# A nanobody against a phage terminase small subunit

The target is the terminase small subunit of an unclassified Caudoviricetes phage, or possibly one domain of it. The site is mostly helical, with loops at its edges.

Target sequence: MKFAAFQNPAVFELLNRLFVAQVPVKVAYKLSKIQKAVTVESERYQELRMKIVTKHGSKDEAGELIVDEAGNAKLEDGVIEALVEEMRELHDIEVALDNKIKLDDLEKVELSATDLSILEMLDILEE

Starting nanobody: QVQLVESGGGLVQPGGSLRLSCAASGFTLSDADMYWVRQAPGKGPEWLSHMNKDGSTIKYTDSVKGRFTISRDNAKNTLYLQMNSLKPDDTAVYYCVALFKTQLLDVYWGQGTQVTVSS

Computed backbone of the complex, before any changes:
Amino acid sequence: MKFAAFQNPAVFELLNRLFVAQVPVKVAYKLSKIQKAVTVESERYQELRMKIVTKHGSKDEAGELIVDEAGNAKLEDGVIEALVEEMRELHDIEVALDNKIKLDDLEKVELSATDLSILEMLDILEE
Amino acid sequence: QVQLVESGGGLVQPGGSLRLSCAASGFTLSDADMYWVRQAPGKGPEWLSHMNKDGSTIKYTDSVKGRFTISRDNAKNTLYLQMNSLKPDDTAVYYCVALFKTQLLDVYWGQGTQVTVSS
């Protein structure tokens, strides 16, 4: 899967919905391991993203990142291109999740076409 | 889910015109700073145009000034790049980019559309 997947809140919504679904215990075990692995990689993604923001964000005289009342980082026009290019490199990082599930394991779970697209994007389906 | 889909690329003769579209979904165009970026084979990205969130500030790089026009249609949630007087040097993949300046600072790229300017 690519780190770009973590920009989509529907990823976490789907995984949480699957984690609480009533499925056989062996399927629940796989889903638990998948959710844990996604959580670990999501935390790594957020840490790296905040390093990029902190690198390019404007600083006050004390060297602290300037953030407005809405919580937005202050960015000078001159840093935008480099910041966006670094974010693209971050989003293109690929990670392999060790655990996969069969679609048949989810036969009792109501899944939309969007849900299936998310499962394919995460690369956690096996045939 | 934020999604950007470019269209309108293709083959055009020198001196011709094309209009690129960027259909946005999962957000309203007026919530992001929008950019057009192109990348030719073997070259780094070139930042062509910027429209800020409220549309009050529009900027162009010198190589496209006077030939390219960024615009948007809020009712269709679509960003445009009108490209006139096209040259062989304009051959590239063209991307739209959305920048959200929230504390999370999110950046989204479209898949790109190929523009080829050739005789």
């Amino acid at each position: 899967m690519k780190f770009a997947a973590f920009q989509n809140p529907a990823v976490f919504e789907l995984l949480n919905r699957l984690f609480v679904a009533q499925v056989p215990v062996k399927v629940a075990y796989k889903l638990s391991k998948i959710q844990k692995a996604v959580t670990v990689e999501s935390e790594r993604y957020q840490e790296l993203r905040m390093k990029i923001v902190t690198k390019h964000g404007s600083k006050d005289e004390a060297g602290e990142l300037i953030v407005d009342e809405a919580g937005n980082a202050k960015l000078e026009d001159g840093v935008i291109e480099a910041l966006v290019e670094e974010m693209r490199e971050l989003h293109d990082i690929e990670v392999a999740l060790d655990n996969k599930i069969k679609l048949d394991d989810l036969e009792k779970v109501e899944l939309s076409a969007t849900d299936l697209s998310i499962l394919e994007m995460l690369d956690i389906l096996e045939e | 889910q934020v999604q950007l889909v470019e269209s309108g690329g293709g083959l055009v003769q020198p001196g011709g015109s094309l209009r690129l579209s960027c259909a946005a979904s999962g957000f309203t165009l007026s919530d992001a700073d929008m950019y057009w970026v192109r990348q030719a084979p073997g070259k780094g990205p070139e930042w062509l145009s910027h429209m800020n969130k409220d549309g009050s500030t529009i900027k162009y790089t010198d190589s496209v000034k006077g030939r390219f026009t960024i615009s948007r249609d809020n009712a269709k949630n679509t960003l445009y790049l009108q490209m006139n007087s096209l040259k062989p040097d304009d051959t590239a993949v063209y991307y739209c980019v959305a920048l959200f300046k929230t504390q999370l600072l999110d950046v989204y790229w479209g898949q790109g559309t190929q523009v080829t300017v050739s005789s």

Both chains are numbered sequentially, without an antibody numbering scheme. The structures are models, and every effect on binding comes from calculation rather than experiment.

The nanobody starts with its CDR3 loop and framework residues, including Trp47 and Trp109, against a helix running from the target's Asp77 to His91. CDR3 also reaches the target's Gln7, Arg49 and Val53. All mutations are in the binder, and each mutant is made from and compared with the template, the best design so far.

## CDR3 and CDR2

What does Q103Y/Y108N do? In CDR3, Gln103 grazes the target's Arg49, Gly71 and Asn72, while Tyr108 rests on the target's Gln7.

Prediction: Affinity falls sharply, and no reliable binding pose emerges. Losing the ring at 108 may be responsible, but so may the added bulk at 103.

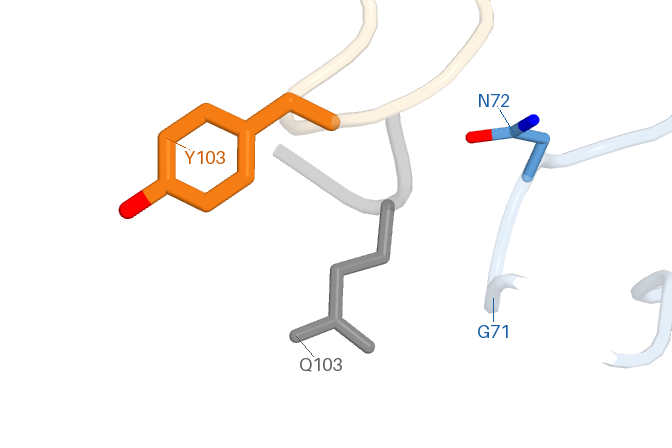
Q103Y laid onto the earlier pose near the target's Gly71 and Asn72, with the old side chain gray, the new one orange and target residues blue. Only one of the repeated predictions is pictured each time, with dashes for its possible hydrogen bonds; the discussion ignores those that don't recur across predictions.

How does V107P fare? Val107 packs against the target's Val84 and Met87, and its backbone hydrogen-bonds to Gln7.

Prediction: Affinity holds about level. Proline keeps these contacts and adds the target's His91, while the binder's Leu99 leaves the target's Ile80. Another compact, nonpolar residue seems to serve equally well.

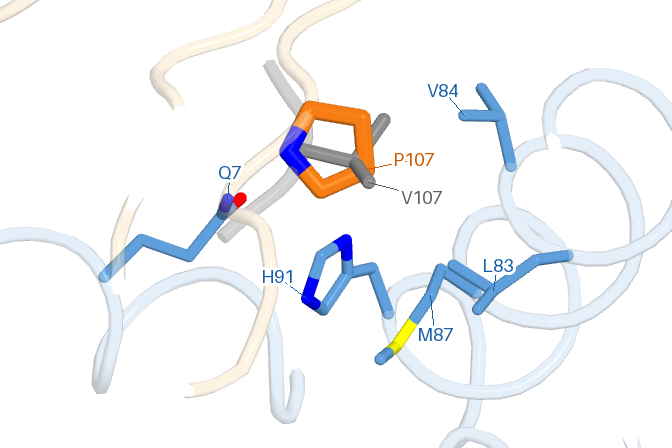
V107P with the target's Gln7, Leu83, Val84, Met87 and His91.

What about N52S, in CDR2, where Asn52 has no lasting contact with the target?

Prediction: Little changes. Serine makes no steady contact either, so the position probably lies outside the interface.

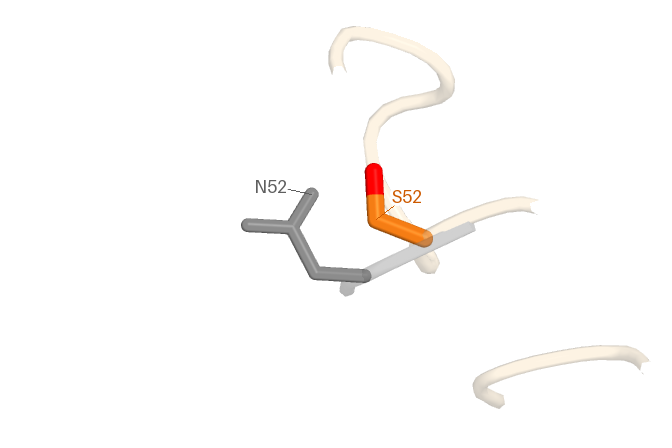
N52S, with no target residue close enough to draw.

What follows from L105H/Y108L? Leu105 lies against the target's Val53 and Leu83, and Tyr108 against Gln7.

Prediction: There is a large fall in affinity. His105 finds no stable partner, Leu108 only brushes the target's Gln7, and the binder's Gln1 loses its hydrogen bond to the target's Asn8. Polar histidine may suit the greasy patch poorly, though either mutation could contribute.

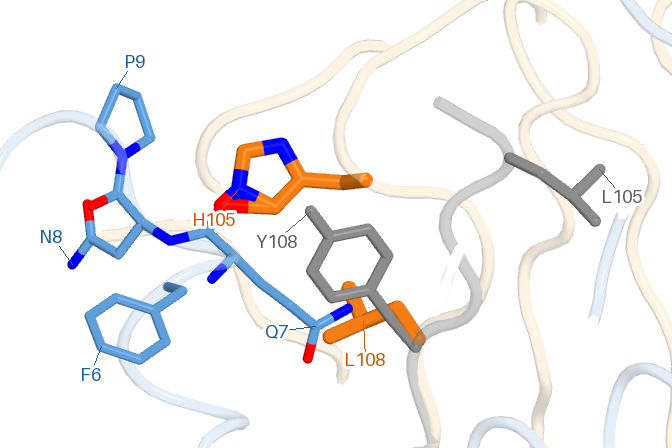
L105H/Y108L, with the old binder laid onto the new pose, near the target's Phe6, Gln7, Asn8 and Pro9.

Does T102E/Q103L matter? Both original residues skim the target's Asn72, and Gln103 also skims Arg49 and Gly71.

Prediction: Affinity is essentially unchanged. Glu102 remains peripheral, and Leu103 hydrogen-bonds to the target's Asn72 through its backbone, which needs no particular side chain. The template stays.

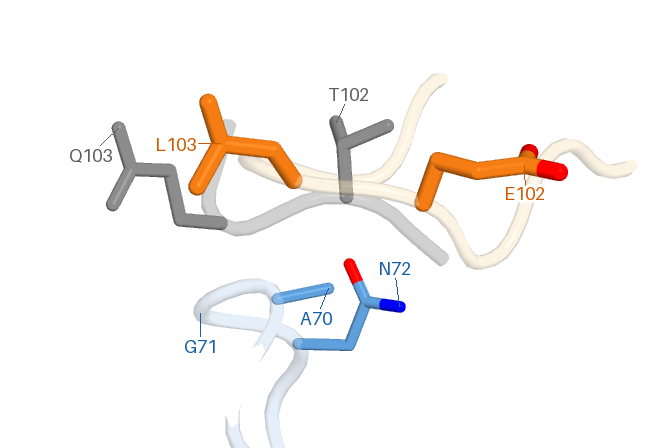
T102E/Q103L beside the target's Ala70, Gly71 and Asn72.

## Side chains facing the target's helices

What happens with Y35S? Tyr35, in CDR1, touches the target's Ile80 only lightly.

Prediction: Affinity falls steeply, with no dependable pose. So light a contact does not explain this. The tyrosine may support the binder's own CDR3.

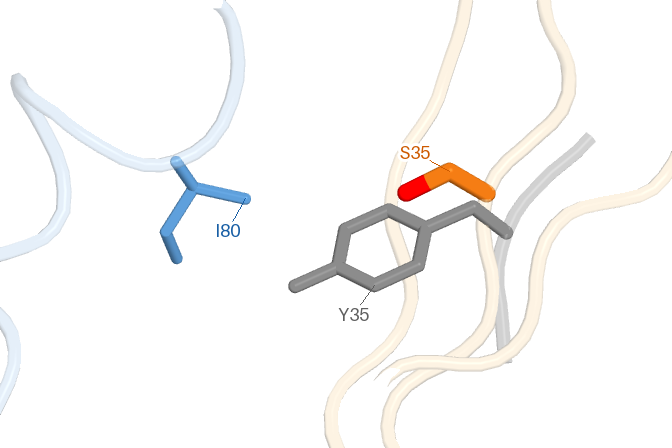
Y35S near the target's Ile80.

How does V107Y compare, replacing the valine that sits on the target's Val84 and Met87 and bonds through its backbone to Gln7?

Prediction: Affinity falls a long way, and the model cannot place the binder with confidence. A spot that accepts valine or proline probably lacks room for tyrosine.

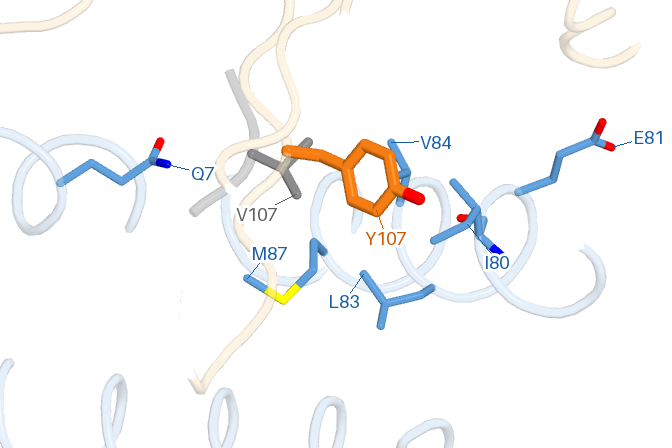
V107Y laid onto the earlier pose among the target's Gln7, Ile80, Glu81, Leu83, Val84 and Met87.

What comes of L105M/Y108N? Leu105 covers the target's Val53 and Leu83, and Tyr108 covers Gln7.

Prediction: The fall in affinity is severe, and no convincing pose remains. Methionine is a conservative substitute for leucine, so suspicion rests on Y108N, although it is never tested alone.

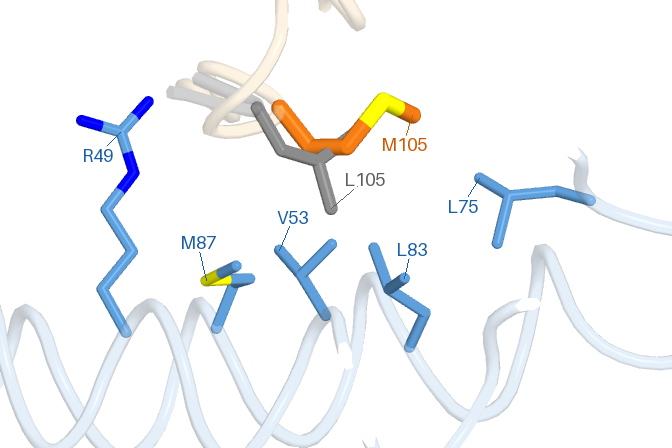
L105M with the target's Arg49, Val53, Leu75, Leu83 and Met87.

## Around the target's Asn72 and Ile80

What is the effect of K101N/T102Q? Lys101 brushes the target's Asn72 and Ile80, and Thr102 brushes Asn72.

Prediction: Affinity rises, and this mutant becomes the template. Asn101 settles against the target's Asn72 and hydrogen-bonds to the backbone of Ala73, while Gln102 stays marginal. A short amide may fit this loop well, but the two mutations are not separated.

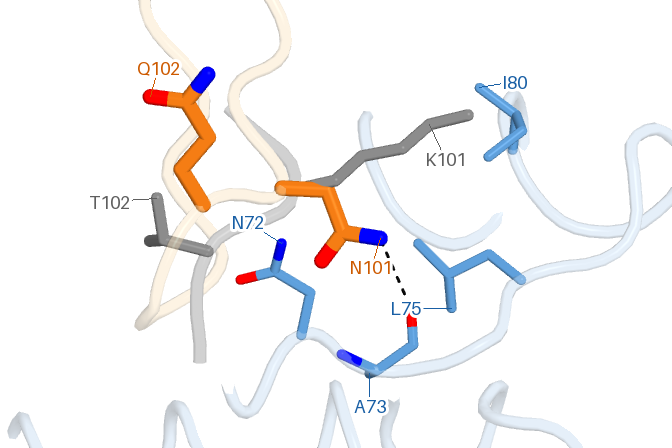
K101N/T102Q with the target's Asn72, Ala73, Leu75 and Ile80.

Where does Y35T/Y108F lead? In this template Tyr35 packs on the target's Ile80, and Tyr108 still meets Gln7.

Prediction: Affinity falls. Phe108 keeps its contact, but Thr35 has no steady one. The binder's Trp47 loses its packing on the target's Val84 and its bond to Glu85, and Asn101 its bond to the target's Ala73, despite new packing by the binder's Leu99 and Leu105. Given Y35S, the loss of Tyr35 is the likelier cause.

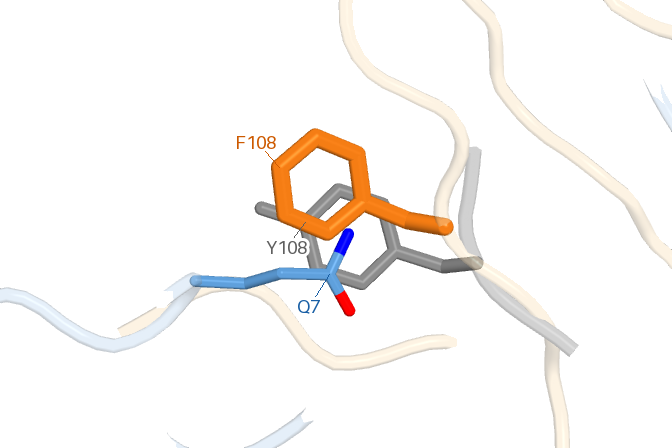
Y108F against the target's Gln7.

## CDR3 between the target's Gln7 and Leu83

What does D106Q/Y108P bring? Asp106 lies at the fringe of the target's Gln7, Tyr45 and Arg49, and Tyr108 rests on Gln7.

Prediction: Affinity falls heavily, leaving no trustworthy pose. The mutant gives up both a negative charge and an aromatic ring, and proline constrains the backbone. Any of these could matter.

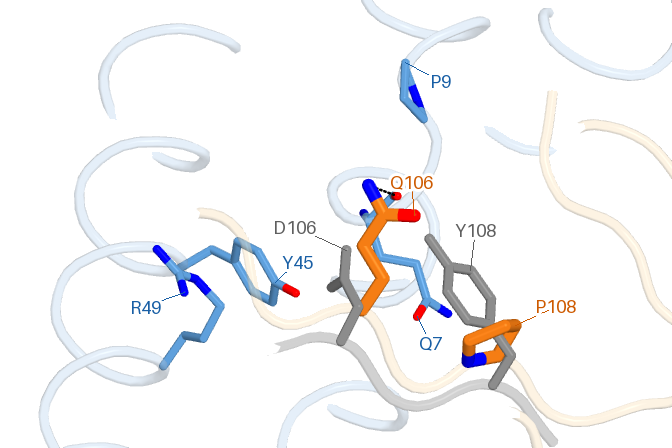
D106Q/Y108P near the target's Gln7, Pro9, Tyr45 and Arg49.

And D106T/V107E? Asp106 has those same faint contacts, while Val107 packs on the target's Val84 and Met87 and bonds to Gln7.

Prediction: Affinity falls. Glu107 keeps valine's contacts and adds hydrogen bonds to the target's His91 and the backbone of Arg88, while Thr106 stays peripheral. Among other shifts, the binder's Gln1 leaves the target's Asn8. Placing a charge on a nonpolar patch, or removing Asp106, may outweigh the new bonds.

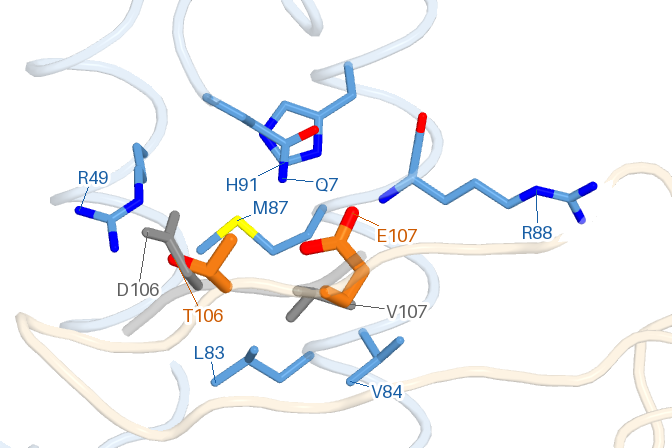
D106T/V107E with the target's Gln7, Arg49, Leu83, Val84, Met87, Arg88 and His91.

How does L105W/Y108F turn out? Leu105 now packs on the target's Val53, Leu83 and Met87, with a backbone bond to Arg49, and Tyr108 lies on Gln7.

Prediction: Affinity rises, and both mutations enter the template. Trp105 packs on the target's Leu75, Ile80 and Leu83 and hydrogen-bonds to the backbone of Ala73, a bond the binder's Asn101 loses. Phe108 stays on the target's Gln7. An indole offers a broad nonpolar face and an NH donor, which plausibly explains the gain, though W105 is not isolated.

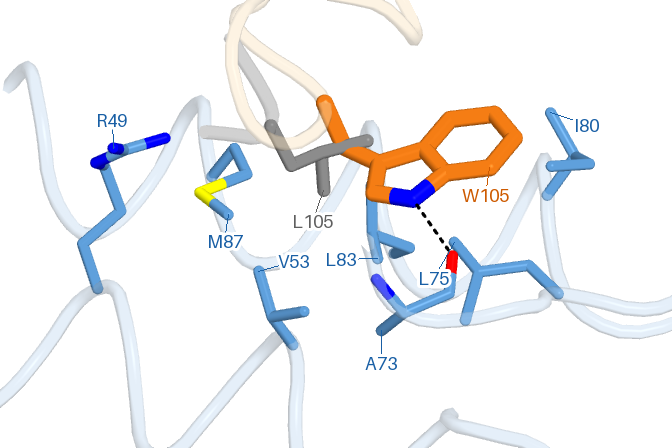
L105W among the target's Arg49, Val53, Ala73, Leu75, Ile80, Leu83 and Met87.

What does D106Q do alone, now that Asp106 hydrogen-bonds to the target's Gln7?

Prediction: Affinity falls markedly. Gln106 only grazes the target's Gln7 and Arg49, and a new backbone bond from the binder's Gln103 to the target's Asn72 does not compensate. Aspartate's short reach and its charge near the target's Arg49 may both count, consistent with the threonine mutant.

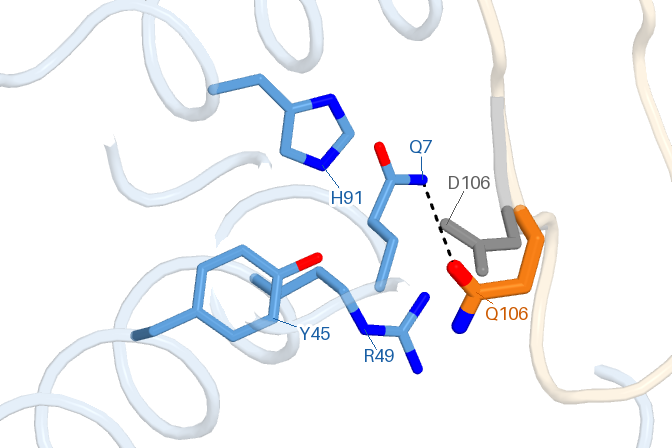
D106Q with the target's Gln7, Tyr45, Arg49 and His91.

## Contacts along the target's Gly71 to Leu83

What results from Y35H/W105H? Tyr35 brushes the target's Ile80, while Trp105 covers Leu75, Ile80 and Leu83 and bonds to Ala73.

Prediction: Affinity falls drastically, and the pose becomes uncertain. Histidine is smaller and more polar than either original, and probably replaces their packing poorly. The share of each mutation is unknown.

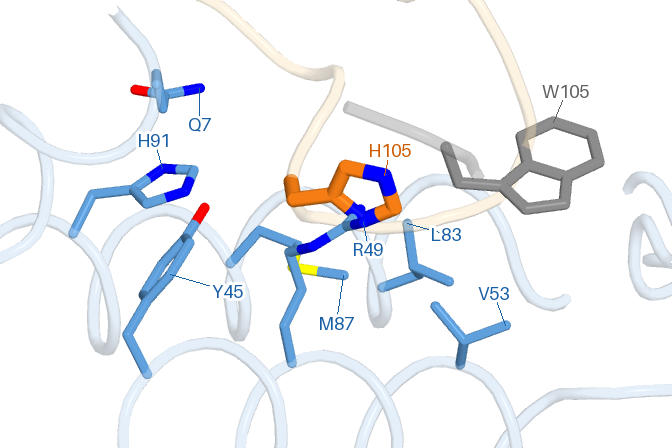
W105H laid onto the earlier pose near the target's Gln7, Tyr45, Arg49, Val53, Leu83, Met87 and His91.

What changes with L104N? Leu104 packs on the target's Asn72 and makes a backbone hydrogen bond to Arg49.

Prediction: Affinity rises, making this the template. Asn104 keeps the bond to the target's Arg49, adds a backbone bond to Asn72 and packs on Met50. Its side chain hydrogen-bonds to the backbone of the target's Gly71 and Ala73. The amide appears to satisfy polar loop groups that leucine cannot.

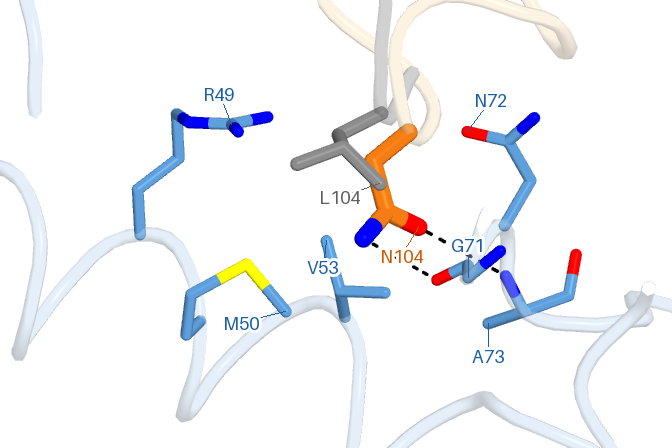
L104N with the target's Arg49, Met50, Val53, Gly71, Asn72 and Ala73.

What if N101K/Q102T restores the starting residues? Asn101 now only skims the target's Asn72, and the backbone of Gln102 bonds to it.

Prediction: Affinity stays about the same, and the template is kept. Lys101 and Thr102 make equivalent contacts, with small packing shifts elsewhere. The earlier advantage of this pair seems to have faded, perhaps because the binder's Asn104 and Trp105 now hold the target's loop.

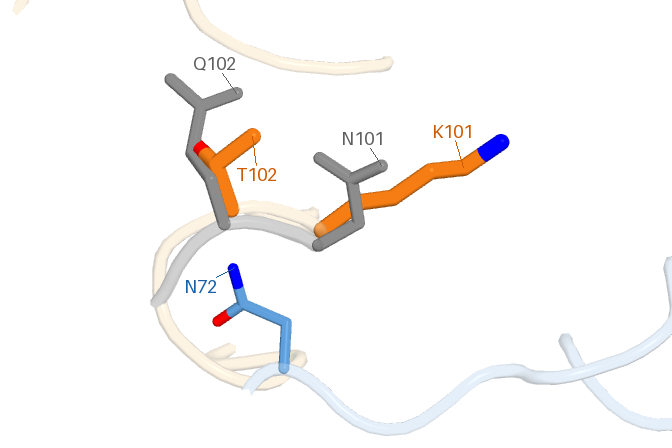
N101K/Q102T beside the target's Asn72.

## The whole interface

The best design carries K101N/T102Q/L104N/L105W/Y108F. Its predicted affinity is far above that of the start, and its interface is modelled with confidence.

Final nanobody: QVQLVESGGGLVQPGGSLRLSCAASGFTLSDADMYWVRQAPGKGPEWLSHMNKDGSTIKYTDSVKGRFTISRDNAKNTLYLQMNSLKPDDTAVYYCVALFNQQNWDVFWGQGTQVTVSS

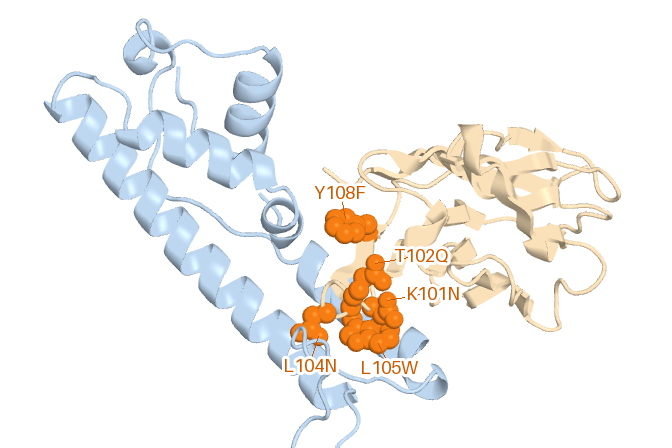
The final complex, with the target pale blue, the binder pale orange and side chains that differ from the start as orange spheres.

The predictions favor a binder that covers the target's nonpolar Leu75, Ile80, Leu83, Val84 and Met87 while hydrogen-bonding to the loop from Gly71 to Ala73. In CDR3, that means leucine at 99, asparagine at 104, tryptophan at 105 and a compact valine or proline at 107. Beside the target's Gln7, they favor aspartate at 106 and an aromatic ring at 108. Tyr35 is worth keeping despite its modest contact.

The framework completes the modelled interface: the binder's Pro45, Trp47 and Trp109 lie along the target's helix, Gln39 and Tyr95 bond to the target's Arg88, and Gln1 bonds to the target's Asn8. Binder positions 52 and 101 to 103 appear more forgiving.

Predicted affinity argues against shrinking Tyr35, replacing Asp106 or putting tyrosine at 107. With less certainty, since these come only in pairs, it also argues against histidine at 105, glutamate at 107 and nonaromatic residues at 108.